Substitutions in a minibinder designed against Jg20135

The target is Jg20135, a protein from Obtectomera, a group of moths and butterflies, and the sequence used may be a single domain. Its site is an exposed β-strand and the surface beside it. The binding changes described here, like the structures, come from computational prediction rather than measurement.

Target sequence: MTLGRRSILEPEAELIVVTATPKQTWGRAPLLRLVPSESDGRPHYRIAYGDPDRNFLLSKRDGTWALRLRKHLKSTEVLEKQLELEARFVAPEMGKRRNRRHVDLDVPAPLRLYVSVRIAPPKR

Starting binder sequence: ELYIGMNILALHNGELSRFKVEGEGGKVKIVRESPDTPEVFEVDIDAKNPEEAIEKIIEEVLERLQ

Folding the sequences together gives this model.
Amino acid sequence: MTLGRRSILEPEAELIVVTATPKQTWGRAPLLRLVPSESDGRPHYRIAYGDPDRNFLLSKRDGTWALRLRKHLKSTEVLEKQLELEARFVAPEMGKRRNRRHVDLDVPAPLRLYVSVRIAPPKR
Amino acid sequence: ELYIGMNILALHNGELSRFKVEGEGGKVKIVRESPDTPEVFEVDIDAKNPEEAIEKIIEEVLERLQ
């Protein structure tokens, strides 16, 4: 069997794989921290796909976006999800709905981040 | 003709690992990048569709991180 050309991923595409134990998620501890590049605008993230049950929280604290687990998992439980995050880069003034007049030519196009999350007990 | 090209950023036990994946025709080369010595391994991926191929590649990466 052969795989379809470019139906999987584009070259240079990135897949982020995050693993954790249930205990590592308690207290809404960050699963993934999204650190902005100094060379780009400030990104705004959202979960675009893959979380219909709202198991995850993606939010900004102290200037840093982080993906967190919303629900409490027992130490024996497993959660596996494939998420698509969207990063939109805006200048500070471009975030205002009412005053948006022009697209800034130096604003990067939105990016899609593919994140595979596996939360499972330690193997023993 | 099938082409697979992607980077995998794996965050496992608080450690970040980067894998570069390239492949064609069901043969996939996975390079674990490292500041010291990169590890290279090749895997035959027999998959019915692209989603299955990605899942098998993820499993290979995770097995190497165990």

The 66-residue binder initially pairs its first strand with target residues Ala13 to Thr19, while its helix covers target Leu15, Val17 and Thr19 and reaches Arg118. Substitutions always refer to the binder. Each round is compared with the working design, the best so far.

Round 1 tests Asn7Tyr + Leu11Pro + Asn49Asp. Asn7 makes backbone hydrogen bonds with target Ala13 and Leu15, Leu11 with target Val17 and Thr19, and Asn49 has no lasting contact. The short version: likely worse binding. The variant cannot be placed reliably. Proline lacks an amide hydrogen, so Pro11 plausibly breaks the strand pairing.

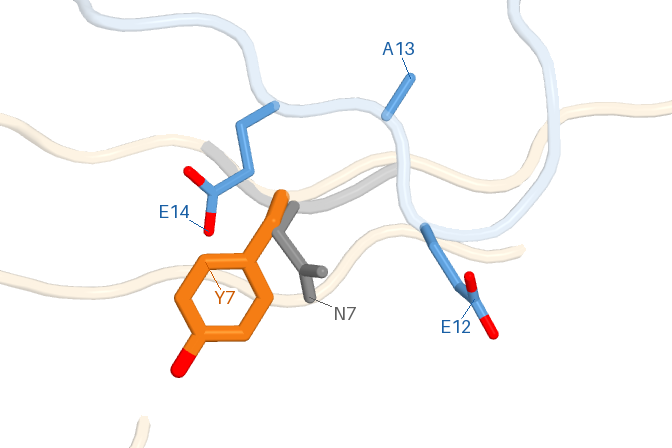
Asn7Tyr, overlaid on the earlier pose near target Glu12, Ala13 and Glu14, with the old side chain gray, the new one orange and target residues blue. Only one of the repeated predictions is pictured each time, with dashes for its possible hydrogen bonds; only those that persist from model to model count as bonds in the text.

Round 2 introduces His12Phe + Glu59Lys + Gln66Arg. His12 hydrogen-bonds to target Thr19, Glu59 forms a salt bridge with target Arg118, and Gln66 grazes target Lys123. Predicted binding drops sharply. No dependable pose emerges. Phenylalanine cannot keep the hydrogen bond, and both new positive charges would face basic target residues, so any of these could contribute.

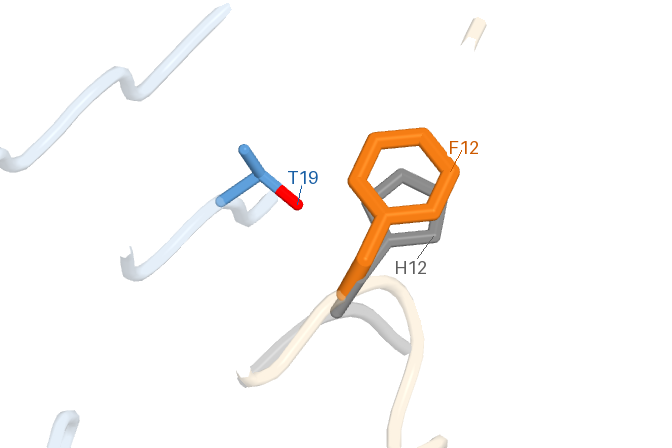
His12Phe beside target Thr19.

Round 3 makes Ala10Phe + Asn49Val + Pro50Gly. Ala10 brushes target Val17, Asn49 is free, and Pro50 rests on target Ser7 and Ile8. The variant is predicted to be a weaker binder than the working design. The binder shifts, and Phe10 meets target Val17 while binder Ile8 loses it. Neither Val49 nor Gly50 holds the target, and glycine may loosen the start of the helix.

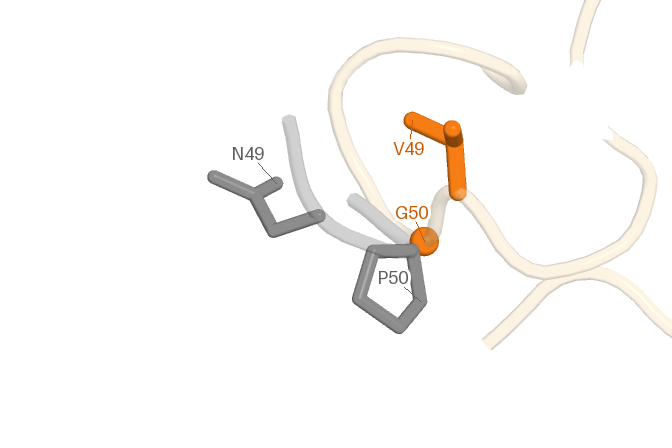
Pro50Gly and Asn49Val, with the old binder overlaid on the new pose.

Round 4 tries Leu2Asn + Leu9Met. Leu2 lies against target Ile8, while Leu9 pairs with the backbone of target Leu15 and Val17 and touches Ile16. Put simply, the binder is expected to stick less tightly. Its placement is uncertain, but polar asparagine probably suits the isoleucine poorly, and flexible methionine may fit less snugly than leucine.

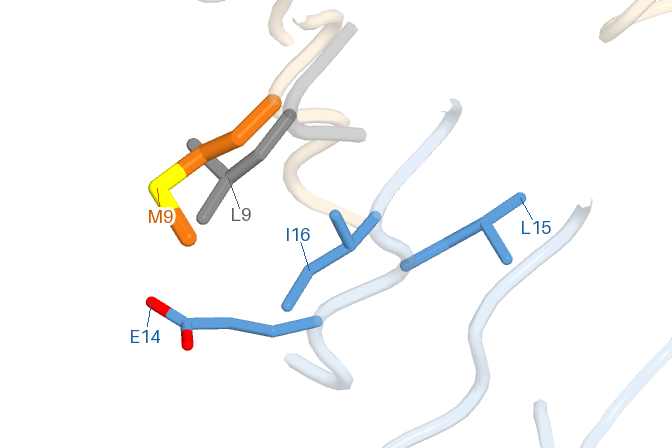
Leu9Met near target Glu14, Leu15 and Ile16.

Round 5 brings Gly5Arg + Ile58Thr. Gly5 skims target Leu9 to Glu12, and Ile58 sits on target Leu15 and Val17. In predicted binding, the variant is superior and becomes the working design. Arg5 finds no stable partner, but Thr58 keeps target Val17 and hydrogen-bonds to Ser116. Binder Ile54 now meets target Leu15 and Tyr114, although binder Arg18 loses its salt bridge to target Glu14. Threonine's methyl and hydroxyl seem suited to this boundary between nonpolar and polar surface, though its effect is not isolated.

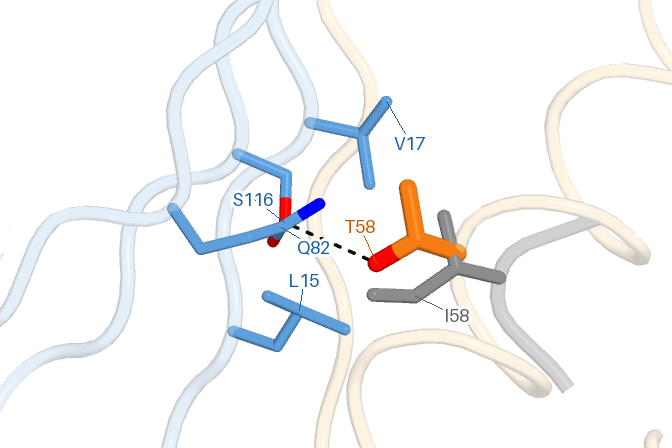
Ile58Thr among target Leu15, Val17, Gln82 and Ser116.

Round 6 applies Asp44Glu + Ile54Val + Leu62Arg. Asp44 has no regular partner, Ile54 contacts target Leu15 and Tyr114, and Leu62 covers target Val17. Once these are introduced, the modelled interaction weakens greatly. The pose moves, Glu44 stays unengaged, and Val54 only grazes target Leu15. Arg62 hydrogen-bonds to target Val18, Thr19 and Ser116 and pairs with Glu80, but approaches positively charged Arg118. It may displace better interactions, since binder His12 and Thr58 lose their hydrogen bonds.

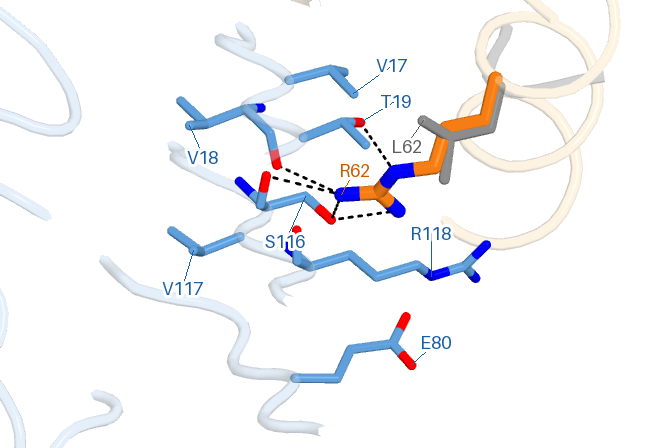
Leu62Arg among target Val18, Thr19, Glu80, Ser116 and Arg118.

Round 7 combines Thr58Ile + Leu62Arg. Both old residues touch target Val17, and Thr58 also bonds to target Ser116. In short, binding is likely worse. Ile58 regains target Leu15 but has no hydroxyl to offer, and binder Ile54 loses its contacts. Arg62 builds the same network, again apparently at the expense of the bond from binder His12 to target Thr19.

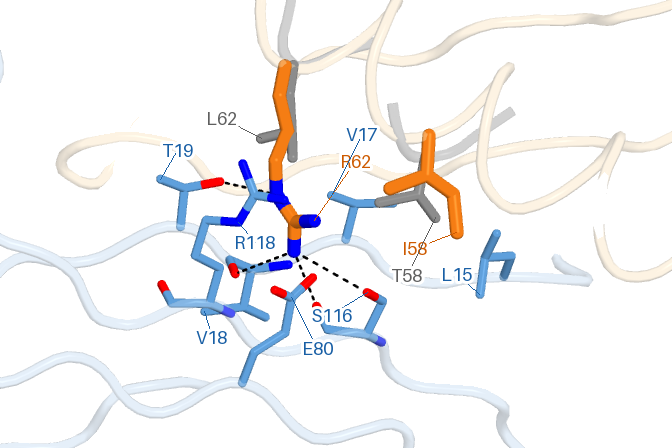
Leu62Arg and Thr58Ile near target Leu15, Val17, Thr19, Ser116 and Arg118.

Round 8 tests Leu11Val + Ile54Val + Leu62Arg. Leu11 pairs with target Val17 and Thr19, Ile54 touches target Leu15 and Tyr114, and Leu62 meets target Val17. Computed binding drops. Val11 preserves the pairing and adds target Val18, while Val54 hardly reaches the target. In the shifted pose Arg62 again neighbours target Arg118, and the renewed loss of the binder's His12 and Thr58 hydrogen bonds may explain the decline.

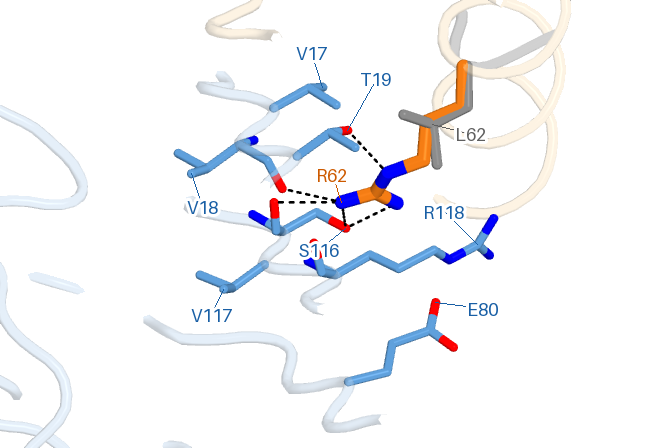
Leu62Arg near target Val17, Thr19, Ser116 and Arg118.

Round 9 makes Leu11Ile + Ile54Val, changing the residue paired with target Val17 and Thr19 and the one against target Leu15 and Tyr114. This variant is predicted to be a much weaker binder. No trustworthy pose is found, so contacts cannot explain why such conservative changes cost so much.

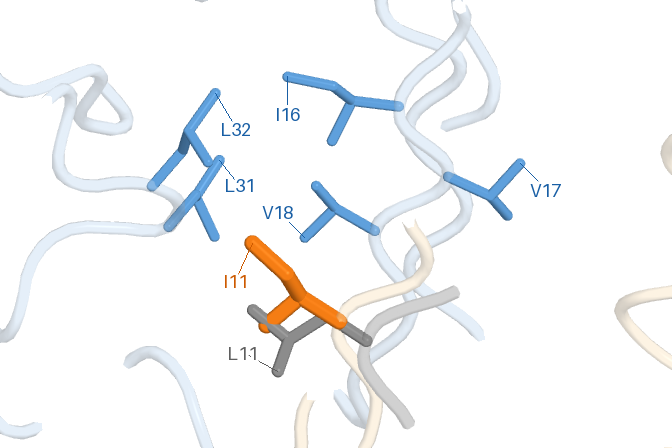
Leu11Ile near target Ile16, Val17, Val18, Leu31 and Leu32.

Round 10 introduces Arg5Ile + Ala10Leu. Arg5 has no persistent contact, and Ala10 lightly touches target Val17. Put simply, the binder should stick far less tightly, by prediction. Its position is unresolved. As with Phe10, a larger residue may crowd the paired strands, though Ile5 could equally be responsible.

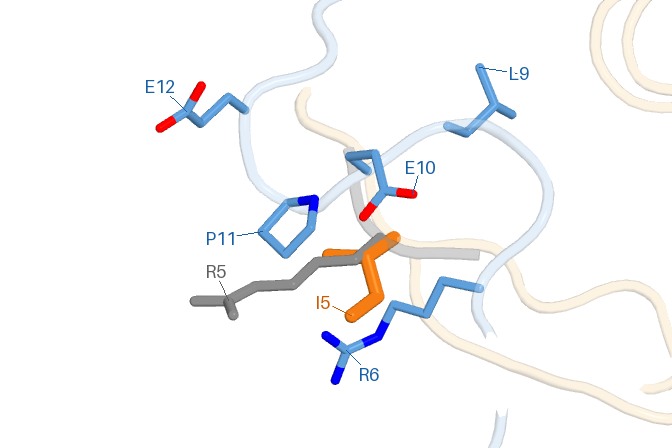
Arg5Ile near target Arg6 and Leu9 to Glu12.

Round 11 tries Leu9Tyr + Ile54Trp. Leu9 bonds to the backbone of target Leu15 and Val17, and Ile54 lies on target Leu15 and Tyr114. For expected binding, the variant is far inferior to the working design. The complex has no well-defined arrangement, perhaps because aromatic rings are too bulky at one or both positions.

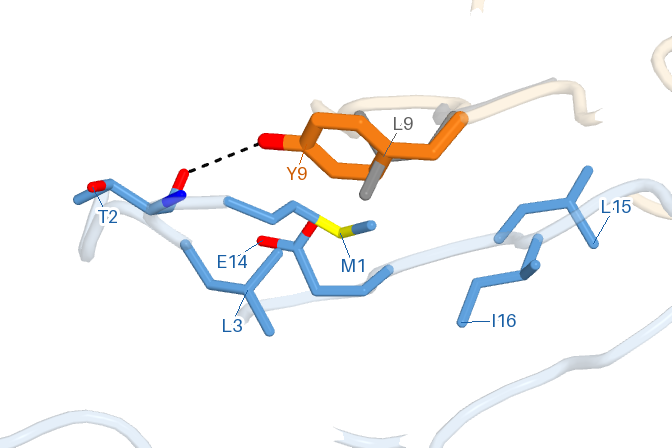
Leu9Tyr near target Met1 to Leu3 and Glu14 to Ile16.

Round 12 applies Tyr3Ile + Leu9Trp. Tyr3 brushes target Ile8, and Leu9 pairs with target Leu15 and Val17. With these in place, the predicted interaction weakens greatly. Yet Ile3 contacts target Ser7, and Trp9 keeps the pairing and adds a hydrogen bond to target Glu14. The contacts do not account for the loss.

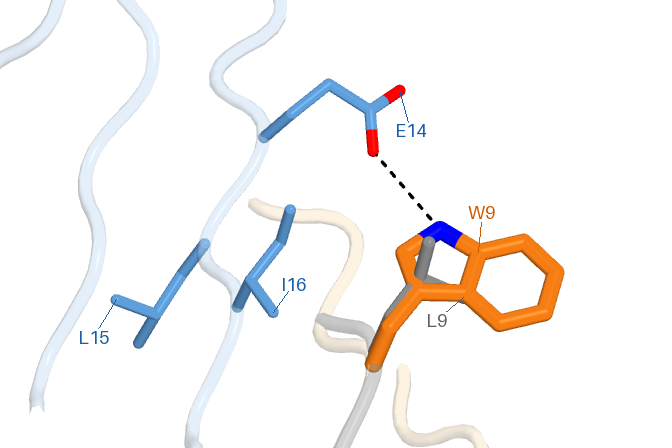
Leu9Trp beside target Glu14, Leu15 and Ile16.

Round 13 brings Leu11Val + Asn13Gly + Leu62Arg. Leu11 pairs with target Val17 and Thr19, Asn13 skims target Thr19, and Leu62 covers target Val17. The short version is likely worse binding. Val11 stays paired, and Gly13 grazes target Thr19 and Gln24. The pose shifts as Arg62 bonds to target Thr19 and Ser116, while binder His12 and Thr58 lose their bonds to those residues, again suggesting competition.

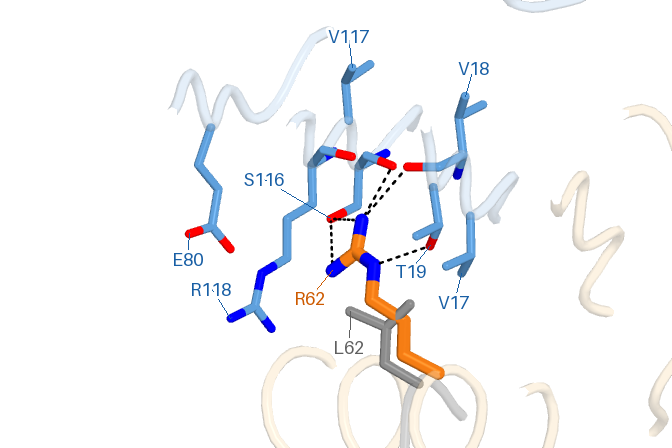
Leu62Arg beside target Val18, Thr19, Ser116 and Arg118.

Round 14 combines Leu11Val + Ile30Leu + Ile54Val. Leu11 pairs with target Val17 and Thr19, Ile30 makes no sustained contact, and Ile54 meets target Leu15 and Tyr114. Predicted binding rises, and all three are carried forward. Val11 adds target Val18, Val54 keeps target Tyr114, and Leu30 stays off the interface. Binder Ile57, Val61 and Glu59 engage target Leu15, Val17 and Arg118, respectively. Both valines also appeared in round 8, so their value seems to depend on context, perhaps the absence of Arg62 or a core adjusted by Leu30.

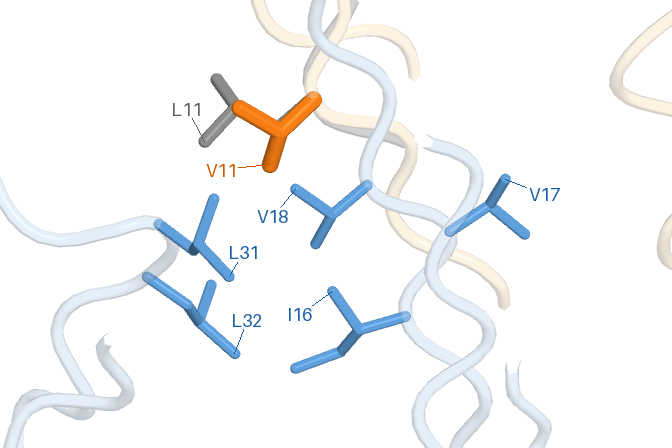
Leu11Val near target Ile16, Val17, Val18, Leu31 and Leu32.

Round 15 tests Asn13Gly + Leu62Trp + Glu63Lys. Asn13 brushes target Thr19 and Gln24, Leu62 touches target Val17 and Arg118, and Glu63 is unengaged. The variant is predicted to be a stronger binder and becomes the working design. Trp62 spreads across target Thr19, Arg118 and Ala120 to Lys123 and hydrogen-bonds to the Ala20 backbone, while binder His12 gains a bond to the target Thr19 backbone. Gly13 and Lys63 make only glancing contacts. The broad, uncharged indole probably suits this proline-rich patch, although it is never tested alone.

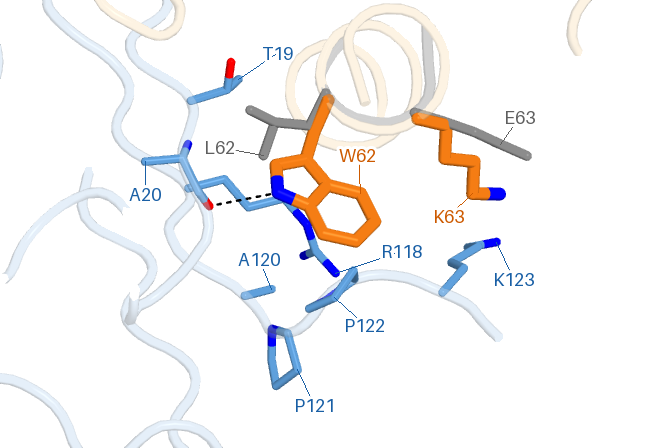
Leu62Trp and Glu63Lys near target Thr19, Ala20, Arg118 and Ala120 to Lys123, with the old binder overlaid on the new pose.

Round 16 makes Glu55Pro + Glu59Gln + Leu65Ala. Glu55 sits near the like charge of target Glu80, Glu59 pairs with target Arg118, and Leu65 grazes target Thr19. Put simply, the binder is expected to stick far less tightly. The pose shifts, and none of the new residues keeps a contact. Proline probably distorts the helix and glutamine forfeits the salt bridge, outweighing any relief of repulsion.

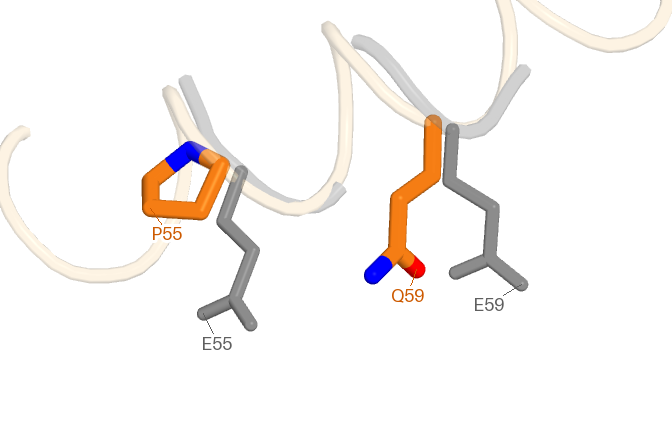
Glu55Pro and Glu59Gln, with the old binder overlaid on the new pose.

The best design is that of round 15, carrying Gly5Arg + Leu11Val + Asn13Gly + Ile30Leu + Ile54Val + Ile58Thr + Leu62Trp + Glu63Lys. It is predicted to bind far better than the start, with a confidently modelled interface.

Final binder sequence: ELYIRMNILAVHGGELSRFKVEGEGGKVKLVRESPDTPEVFEVDIDAKNPEEAVEKITEEVWKRLQ

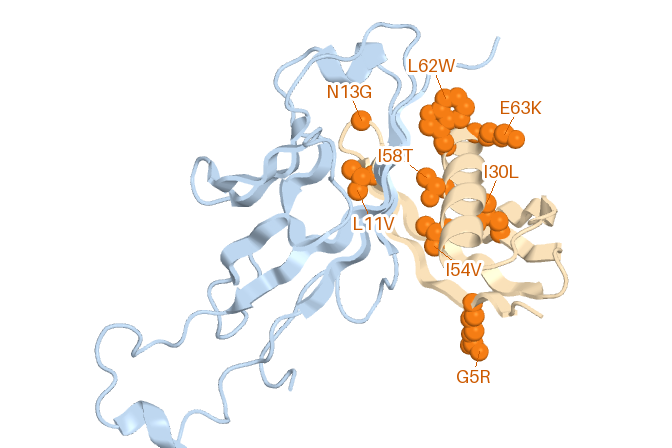
The final complex, with the target pale blue, the binder pale orange and side chains that differ from the start as orange spheres.

The predictions favor a binder whose positions 7, 9 and 11 pair through their backbones with target Leu15, Val17 and Thr19, with His12 hydrogen-bonding to that threonine. Aliphatic side chains at binder positions 8, 54 and 61 cover target Leu15 and Val17. Along the helix, they favor a small hydroxyl residue at 58 for target Ser116, an acid at 59 for target Arg118, and tryptophan at 62 for the patch around target Pro121 and Pro122. They disfavor proline within the pairing strand or mid-helix, replacing Leu9, enlarging Ala10, and arginine at 62, whose added hydrogen bonds consistently accompany the loss of existing ones. Because substitutions always came in groups, each preference remains an inference.